Editing a nanobody against an Actinomycetes ABM domain-containing protein

The starting design was a nanobody (VHH) modelled against an ABM domain-containing protein from Actinomycetes. Its three binding loops, the CDRs, lay across a helical patch of the target, an adjoining loop and a strand.

Target sequence: MSNTLVIIAGFVAKPGQEQRLRAELTAMIAPSLAEEGCLGYHPYTDPTRADRMIIVEEWTDAEALDHHFSLPHFKQVAAALNEILAEPFSLRRLTDVPG

Starting binder sequence: EVQLVESGGGLVQPGGSLTLSCAASGFTFGVAYMAWYRQAPGKKRELVAGIYPGDVTNYDDSVKGRFTISRDNAKNSVYLQMNSLRAEDTAVYYCARQTYDSDPERNYVWGQGTLVTVSS

This is the structural model for those sequences.
Amino acid sequence: MSNTLVIIAGFVAKPGQEQRLRAELTAMIAPSLAEEGCLGYHPYTDPTRADRMIIVEEWTDAEALDHHFSLPHFKQVAAALNEILAEPFSLRRLTDVPG
Amino acid sequence: EVQLVESGGGLVQPGGSLTLSCAASGFTFGVAYMAWYRQAPGKKRELVAGIYPGDVTNYDDSVKGRFTISRDNAKNSVYLQMNSLRAEDTAVYYCARQTYDSDPERNYVWGQGTLVTVSS
Repeated sequence: MSNTLVIIAGFVAKPGQEQRLRAELTAMIAPSLAEEGCLGYHPYTDPTRADRMIIVEEWTDAEALDHHFSLPHFKQVAAALNEILAEPFSLRRLTDVPG
Repeated sequence: EVQLVESGGGLVQPGGSLTLSCAASGFTFGVAYMAWYRQAPGKKRELVAGIYPGDVTNYDDSVKGRFTISRDNAKNSVYLQMNSLRAEDTAVYYCARQTYDSDPERNYVWGQGTLVTVSS
């Protein structure tokens, strides 16, 4: 039975910042996947909303995600996002459907 | 259950300072974005300051340089140091915590608020 943490991170760019958002989230992919506790880290765009992206993330546990937030590549991107985002990014945990 | 209890509000003169505190309970990990919002009479609730995991912060432009958000994960607490207070800062201040709930309507938990009055 999996104890992994599956997260959807949501991002909304300010007008004119959409390409910067894409670039910053793209830059997160390789360093995040290299982390020991990262099982998946995949950004996606919304075909109807140029200002919106999500990242589907999977982590071994919440401690792995907490560690991710302490790392320089996250801190660099999070600081840049302060200028790019229309609102703070969101995080939602997905849960398994019982069955 | 996650509960948020704000304290430290009060009456202060323009130019004064206050420190708001928010104690969280039911918190198991420090992986959430924490924020202070405020709501003045007749206005919508607005972001004042937020703090990401890893202590990266953001501020509304109207409070930059005057307010400082901080957190102590060991105490499950977040703080807002407010300096150089102005009449426009008068509002009820709310602590908010992202809960990772899969339901977007439960993705945030709000405290009951603490009143800050800056009287000239």

Every structure and every change in binding described here was computed, not measured in the lab. Residues are numbered sequentially along each chain, not by an antibody scheme.

In the binder's CDR1, F29 rested on target A62 and V31 on target F69, while binder Y33 joined the framework residue L47 against target P88. In CDR2, Y52 covered target P88 and F89, P53 met target F69, V56 lay against target K75 and A78, and the backbone of T57 hydrogen-bonded to target N82.

CDR3 followed the target strand. Binder Q98 touched target S90 and hydrogen-bonded to the backbone of target L91. Binder Y100 leaned on target I7 and L91 and shared a backbone-to-backbone hydrogen bond with target R93. Target R92 met both binder P104 and, through a hydrogen bond, the backbone of binder S102. Each mutant was built on the best design so far, the incumbent, and compared with it.

For G54->K, the model predicted impaired binding to the target. The glycine, in the binder's CDR2, had only grazed target F69 and K75, yet with lysine there the binder could not be placed reliably. Glycine needs almost no room and can adopt backbone angles that most residues find costly, so either property may have mattered. The starting design remained the incumbent.

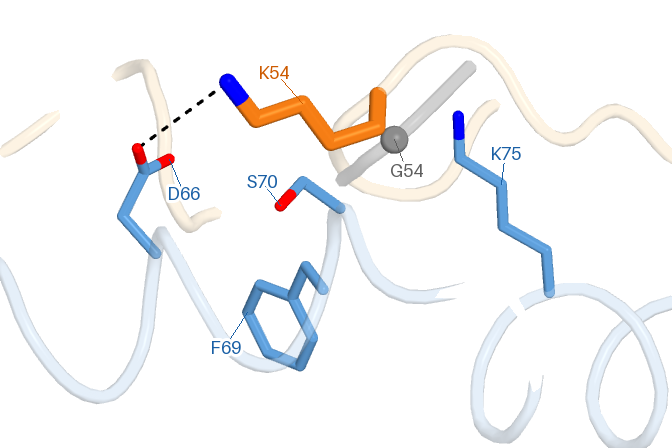
Binder edit G54->K near target D66, F69, S70 and K75, with the old residue in gray, the new side chain in orange and target residues in blue. Each close-up shows one of several predicted models, with close polar atoms joined by dashes; the text follows the consensus of the predictions, so the two can differ.

With G54->N, the binder was expected to bind the target worse. The light touch on target F69 and K75 again gave way to an uncertain pose, and the edit was dropped. Asparagine is neutral and shorter than lysine, so repulsion from target K75 could not account for both results. A need for glycine's small size or flexibility seemed more likely.

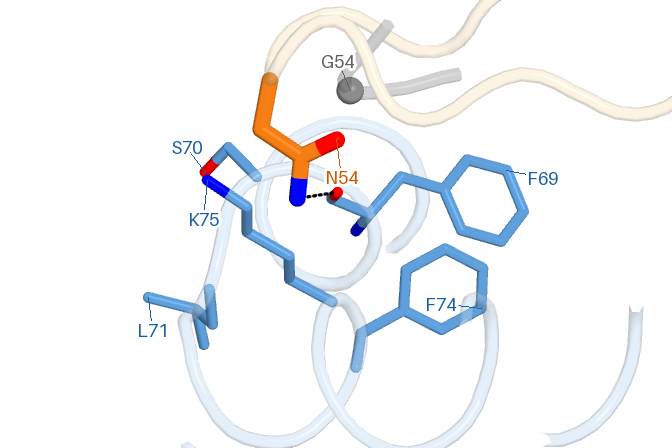
Binder edit G54->N beside target F69, S70, L71, F74 and K75.

P53->Y/V56->Q made predicted binding deteriorate relative to the incumbent. Binder P53 had rested on target F69, and binder V56 on target K75 and A78, but the mutant had no dependable pose to compare. Tyrosine replaced a compact, loop-stiffening ring with a bulky one, and glutamine put a polar group at a hydrophobic contact. Either could have been responsible, and neither was kept.

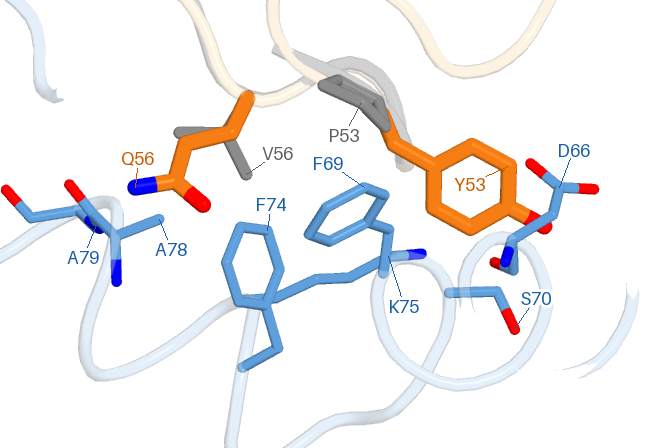
Binder edits P53->Y/V56->Q, laid onto the earlier pose, with target residues including F69, K75 and A78.

S102->T registered as probably neutral for predicted affinity. In CDR3, the serine's backbone hydrogen bond to target R92 was replaced by threonine contacts with target R93, L94 and T95, and binder N107 gained a hydrogen bond to the backbone of target L91. Adding a methyl group apparently traded one set of interactions for another of similar worth. The incumbent stayed.

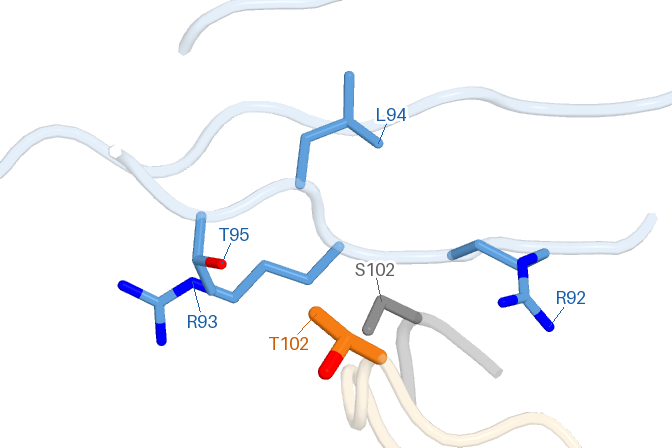
Binder edit S102->T alongside target R92, R93, L94 and T95.

The prediction for Y52->K was weaker binding. The CDR2 tyrosine had lain against target P88 and F89, and the lysine mutant found no convincing placement. A flat aromatic ring suits proline and phenylalanine neighbours, and a flexible, charged chain was probably a poor substitute. The edit was discarded.

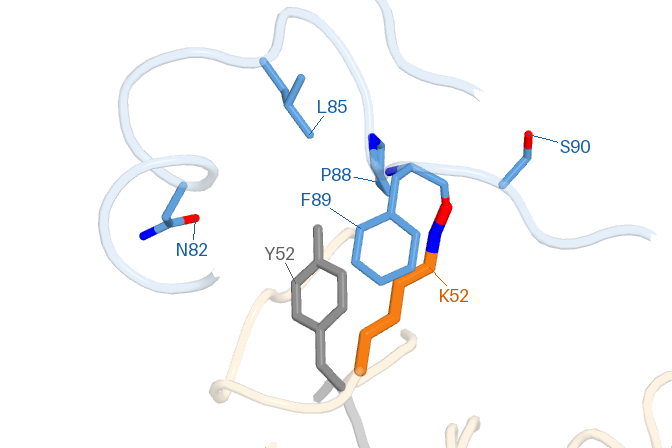
Binder edit Y52->K with target N82, L85, P88, F89 and S90.

When Y52->S/N107->Q was made, the modelled binder bound worse. Binder N107, in CDR3, had only brushed target L91, whereas binder Y52 had covered target P88 and F89. The new pose was too uncertain to read. Losing the ring was the more plausible cause, given the lysine result, but the paired edits could not be separated. Both were left behind.

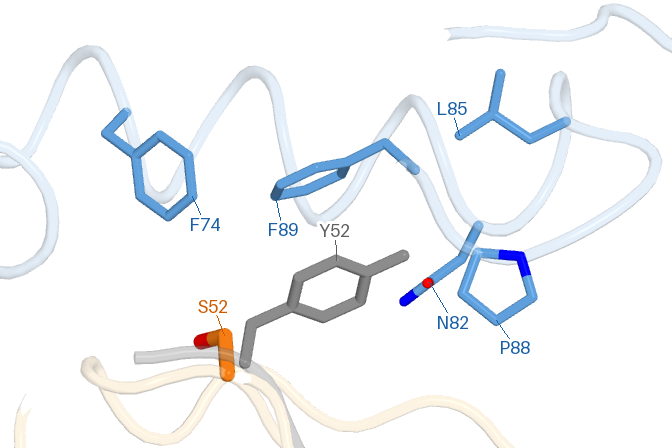
The Y52->S edit of the double mutant, laid onto the earlier pose, with target F74, N82, L85, P88 and F89.

Under P53->I, computed binding fell below the incumbent's. The proline had touched target F69, and although isoleucine is also hydrophobic, no trustworthy pose emerged. Replacing this proline was therefore enough to hurt the prediction without any edit at binder V56. Its compact shape or its restraint on the CDR2 backbone may have mattered more than hydrophobicity, and it was retained.

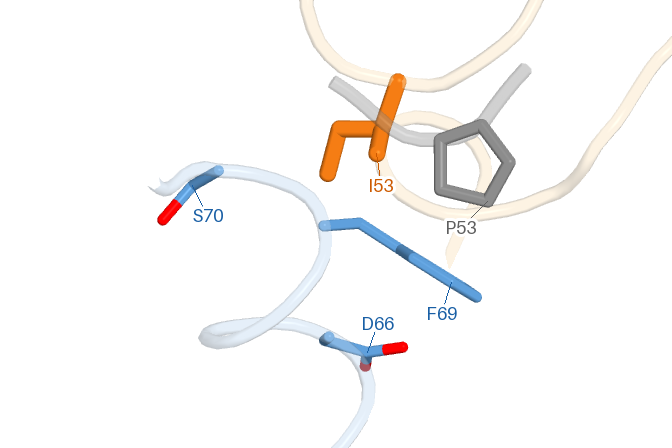
Binder edit P53->I near target D66, F69 and S70.

G54->Q was flagged for a possible loss of predicted affinity. Where glycine had skimmed target F69 and K75, glutamine left the binder's position unresolved. A longer neutral side chain thus fared like asparagine and lysine, which again suggested a constraint on space or backbone shape. The incumbent was unchanged.

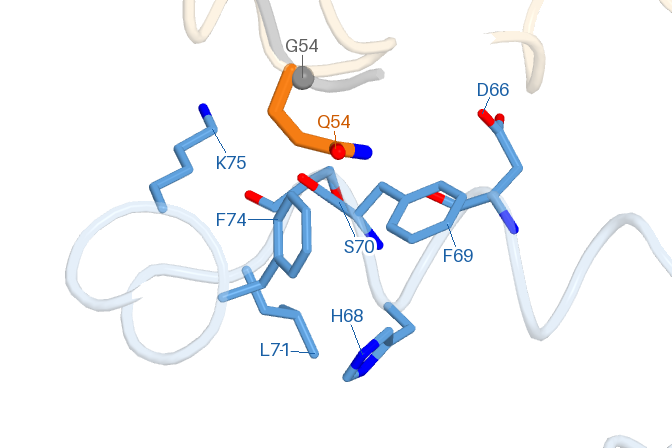
Binder edit G54->Q, laid onto the earlier pose, among target residues including H68, F69, F74 and K75.

Modelling of G54->R/S102->N indicated impaired binding. Binder G54 had sat at the edge of target F69 and K75, and the backbone of binder S102 had bonded to target R92, but neither replacement could be located with confidence. The earlier glycine mutants cast suspicion on the arginine, although the asparagine was not tested alone. The pair was dropped.

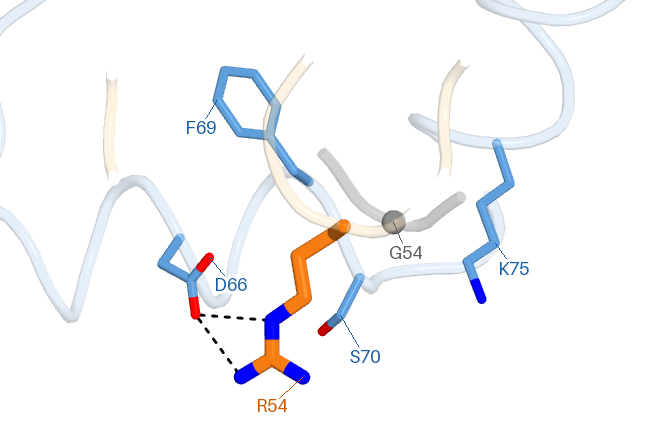
The G54->R edit of the double mutant near target D66, F69, S70 and K75.

With Y100->E/S102->W, the binder was expected to bind the target better. Binder Y100 had contacted target I7 and L91 and the backbone of R93, whereas E100 lay against target R92 and R93. At binder position 102, the backbone hydrogen bond to target R92 gave way to tryptophan packing against target I8 and R92. Binder Q98 also gained a hydrogen bond to the backbone of target F89.

Glutamate plausibly complemented the two positive arginines, and tryptophan offered a broad surface for packing, but neither edit could be credited separately. The double mutant became the incumbent.

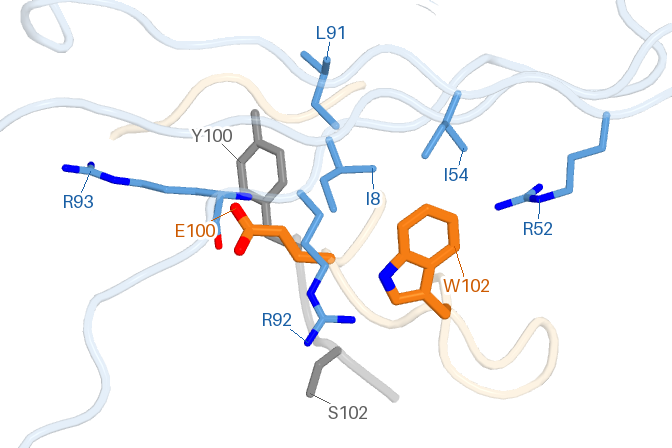
Binder edits Y100->E/S102->W, with the old binder laid onto the new pose, near target residues including I8, L91, R92 and R93.

V31->I improved predicted binding over the new incumbent. Valine in CDR1 had reached only target F69, while isoleucine kept that contact and added target L91, R92 and R93. One extra carbon seemed to let the side chain bridge helix and strand. Binder Q98 also settled against target P88, and its hydrogen bond moved from the backbone of target F89 to that of P88. The edit was carried forward.

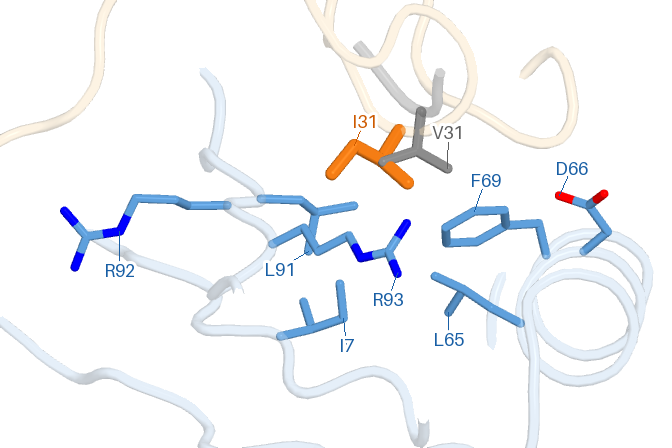
Binder edit V31->I among target residues including F69, L91, R92 and R93.

I31->Y came back as likely to leave modelled affinity about the same. Tyrosine kept target F69 but exchanged the strand contacts for target L65 and D66 and a hydrogen bond to the backbone of target A62. The pose shifted, bringing binder F29 onto target I7 and R93. Binder Q98 stopped packing against target P88 and regained its bond to the backbone of target F89. Gains and losses apparently cancelled, and isoleucine stayed.

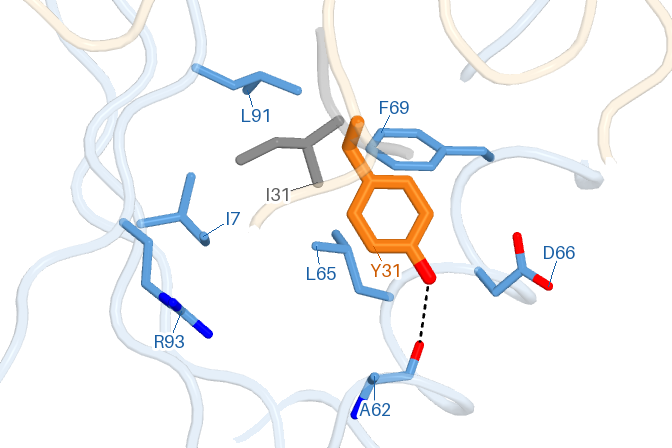
Binder edit I31->Y with target residues including A62, L65, D66 and F69.

For Y52->E, the model predicted severely impaired binding. In the incumbent, binder Y52 covered target P88 and F89 and also hydrogen-bonded to the F89 backbone. Glutamate preserved both interactions with F89 but lost P88. The hydrogen bond was evidently not enough: the ring's fit against proline probably mattered, and a charge beside these nonpolar residues may have added a cost. Tyrosine was kept.

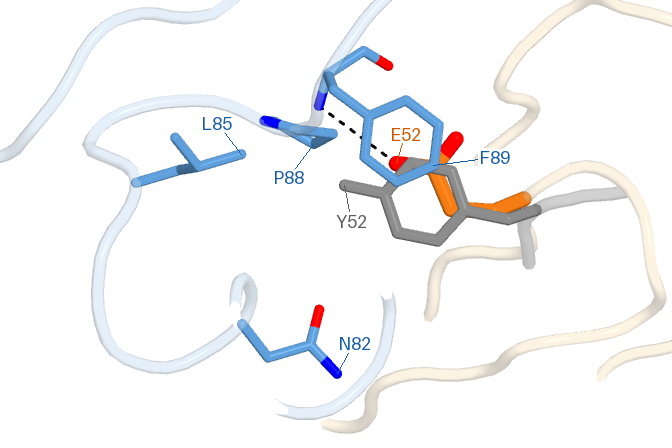
Binder edit Y52->E beside target N82, L85, P88 and F89.

When W102->S was made, the binder was predicted to bind about equally well. In this incumbent the tryptophan no longer held any consistent contact with the target, and neither did the restored serine. Tryptophan therefore looked dispensable in this setting. That hinted at a role for binder E100 in the earlier gain, without proving it, because V31->I had intervened. The incumbent kept W102.

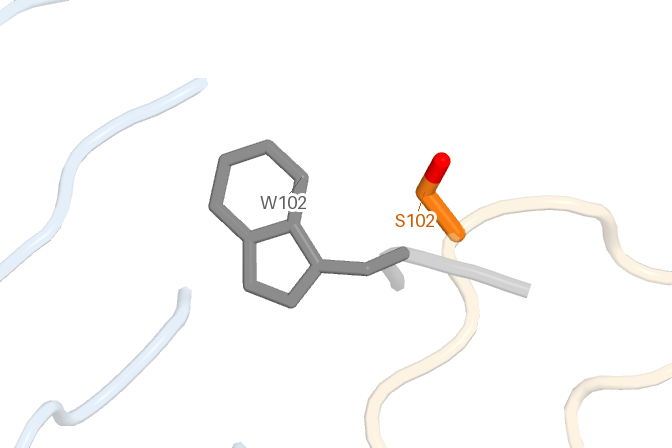
Binder edit W102->S, with the old binder laid onto the new pose and no target residue close enough to draw.

T57->H left computed binding weaker than the incumbent's. The backbone of this CDR2 threonine had hydrogen-bonded to target N82, which histidine scarcely reached. A side-chain edit can disturb a backbone bond by changing local shape, and that may have happened here. Binder W102 picked up a contact with target G10, but this apparently did not compensate, and the edit was dropped.

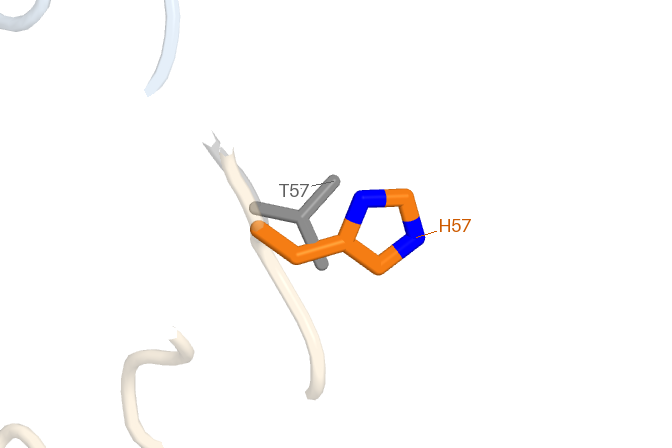
Binder edit T57->H, with no target residue near enough to be shown.

Q98->R was flagged for a large gain in predicted affinity. The CDR3 glutamine had hydrogen-bonded to target E87 and to the backbone of target P88, while also resting on P88. Arginine kept the backbone bond and lay against target S90 instead. Elsewhere, binder W102 gained contacts with target G10, F11 and V12.

The longer side chain may have reseated CDR3 so that the tryptophan could reach that strand. Attraction to the acidic target E87 was conceivable, but no salt bridge appeared among the contacts. This mutant became the incumbent.

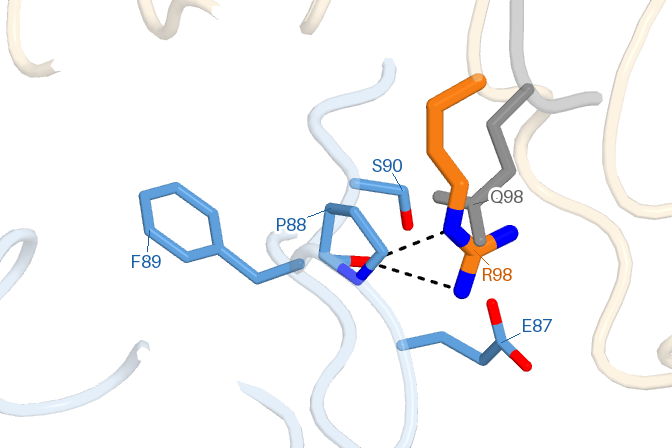
Binder edit Q98->R with target E87, P88, F89 and S90.

The best design overall carried V31->I/Q98->R/Y100->E/S102->W. It was predicted to bind far better than the starting design, and its interface was modelled with confidence.

Final binder sequence: EVQLVESGGGLVQPGGSLTLSCAASGFTFGIAYMAWYRQAPGKKRELVAGIYPGDVTNYDDSVKGRFTISRDNAKNSVYLQMNSLRAEDTAVYYCARRTEDWDPERNYVWGQGTLVTVSS

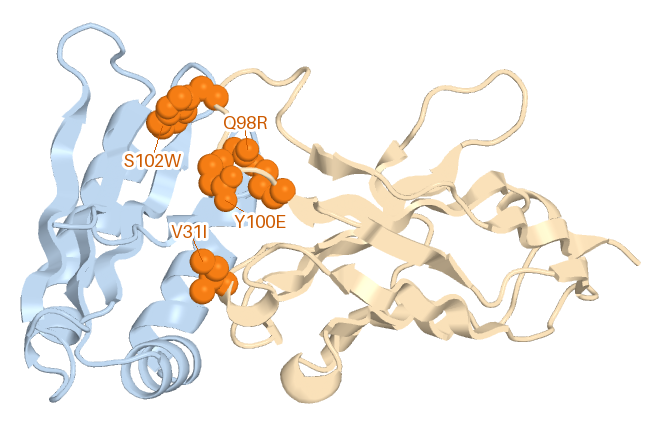
The whole final complex, with the target in pale blue, the binder in pale orange and the side chains that differ from the start as orange spheres.

Against this target, the predictions favored leaving the binder's CDR2 intact. That meant an aromatic Y52 over target P88 and F89, a compact P53 against target F69, and a glycine at 54, whose backbone hydrogen-bonded to target K75 in the final model. Threonine was preferred to histidine at binder position 57. Supporting contacts came from binder Y33 on target P88, V56 on target K75, A78 and A79, N58 on target N82, and N107 hydrogen-bonded to target E87.

In the other loops, the predictions favored a hydrophobic side chain larger than valine at binder position 31, where isoleucine spanned target F69 and the strand and tyrosine did about as well in a shifted pose. They strongly favored arginine over glutamine at binder position 98, beside target P88 and S90. Binder E100, against target R92, was favored together with W102, which ended up on target G10, F11, V12, R52 and I54, although serine had served equally well there before R98 arrived. The changes they argued against were replacing binder G54 with a polar or charged residue, exchanging P53 for something bulkier and, above all, trading the ring of Y52 for a charged side chain.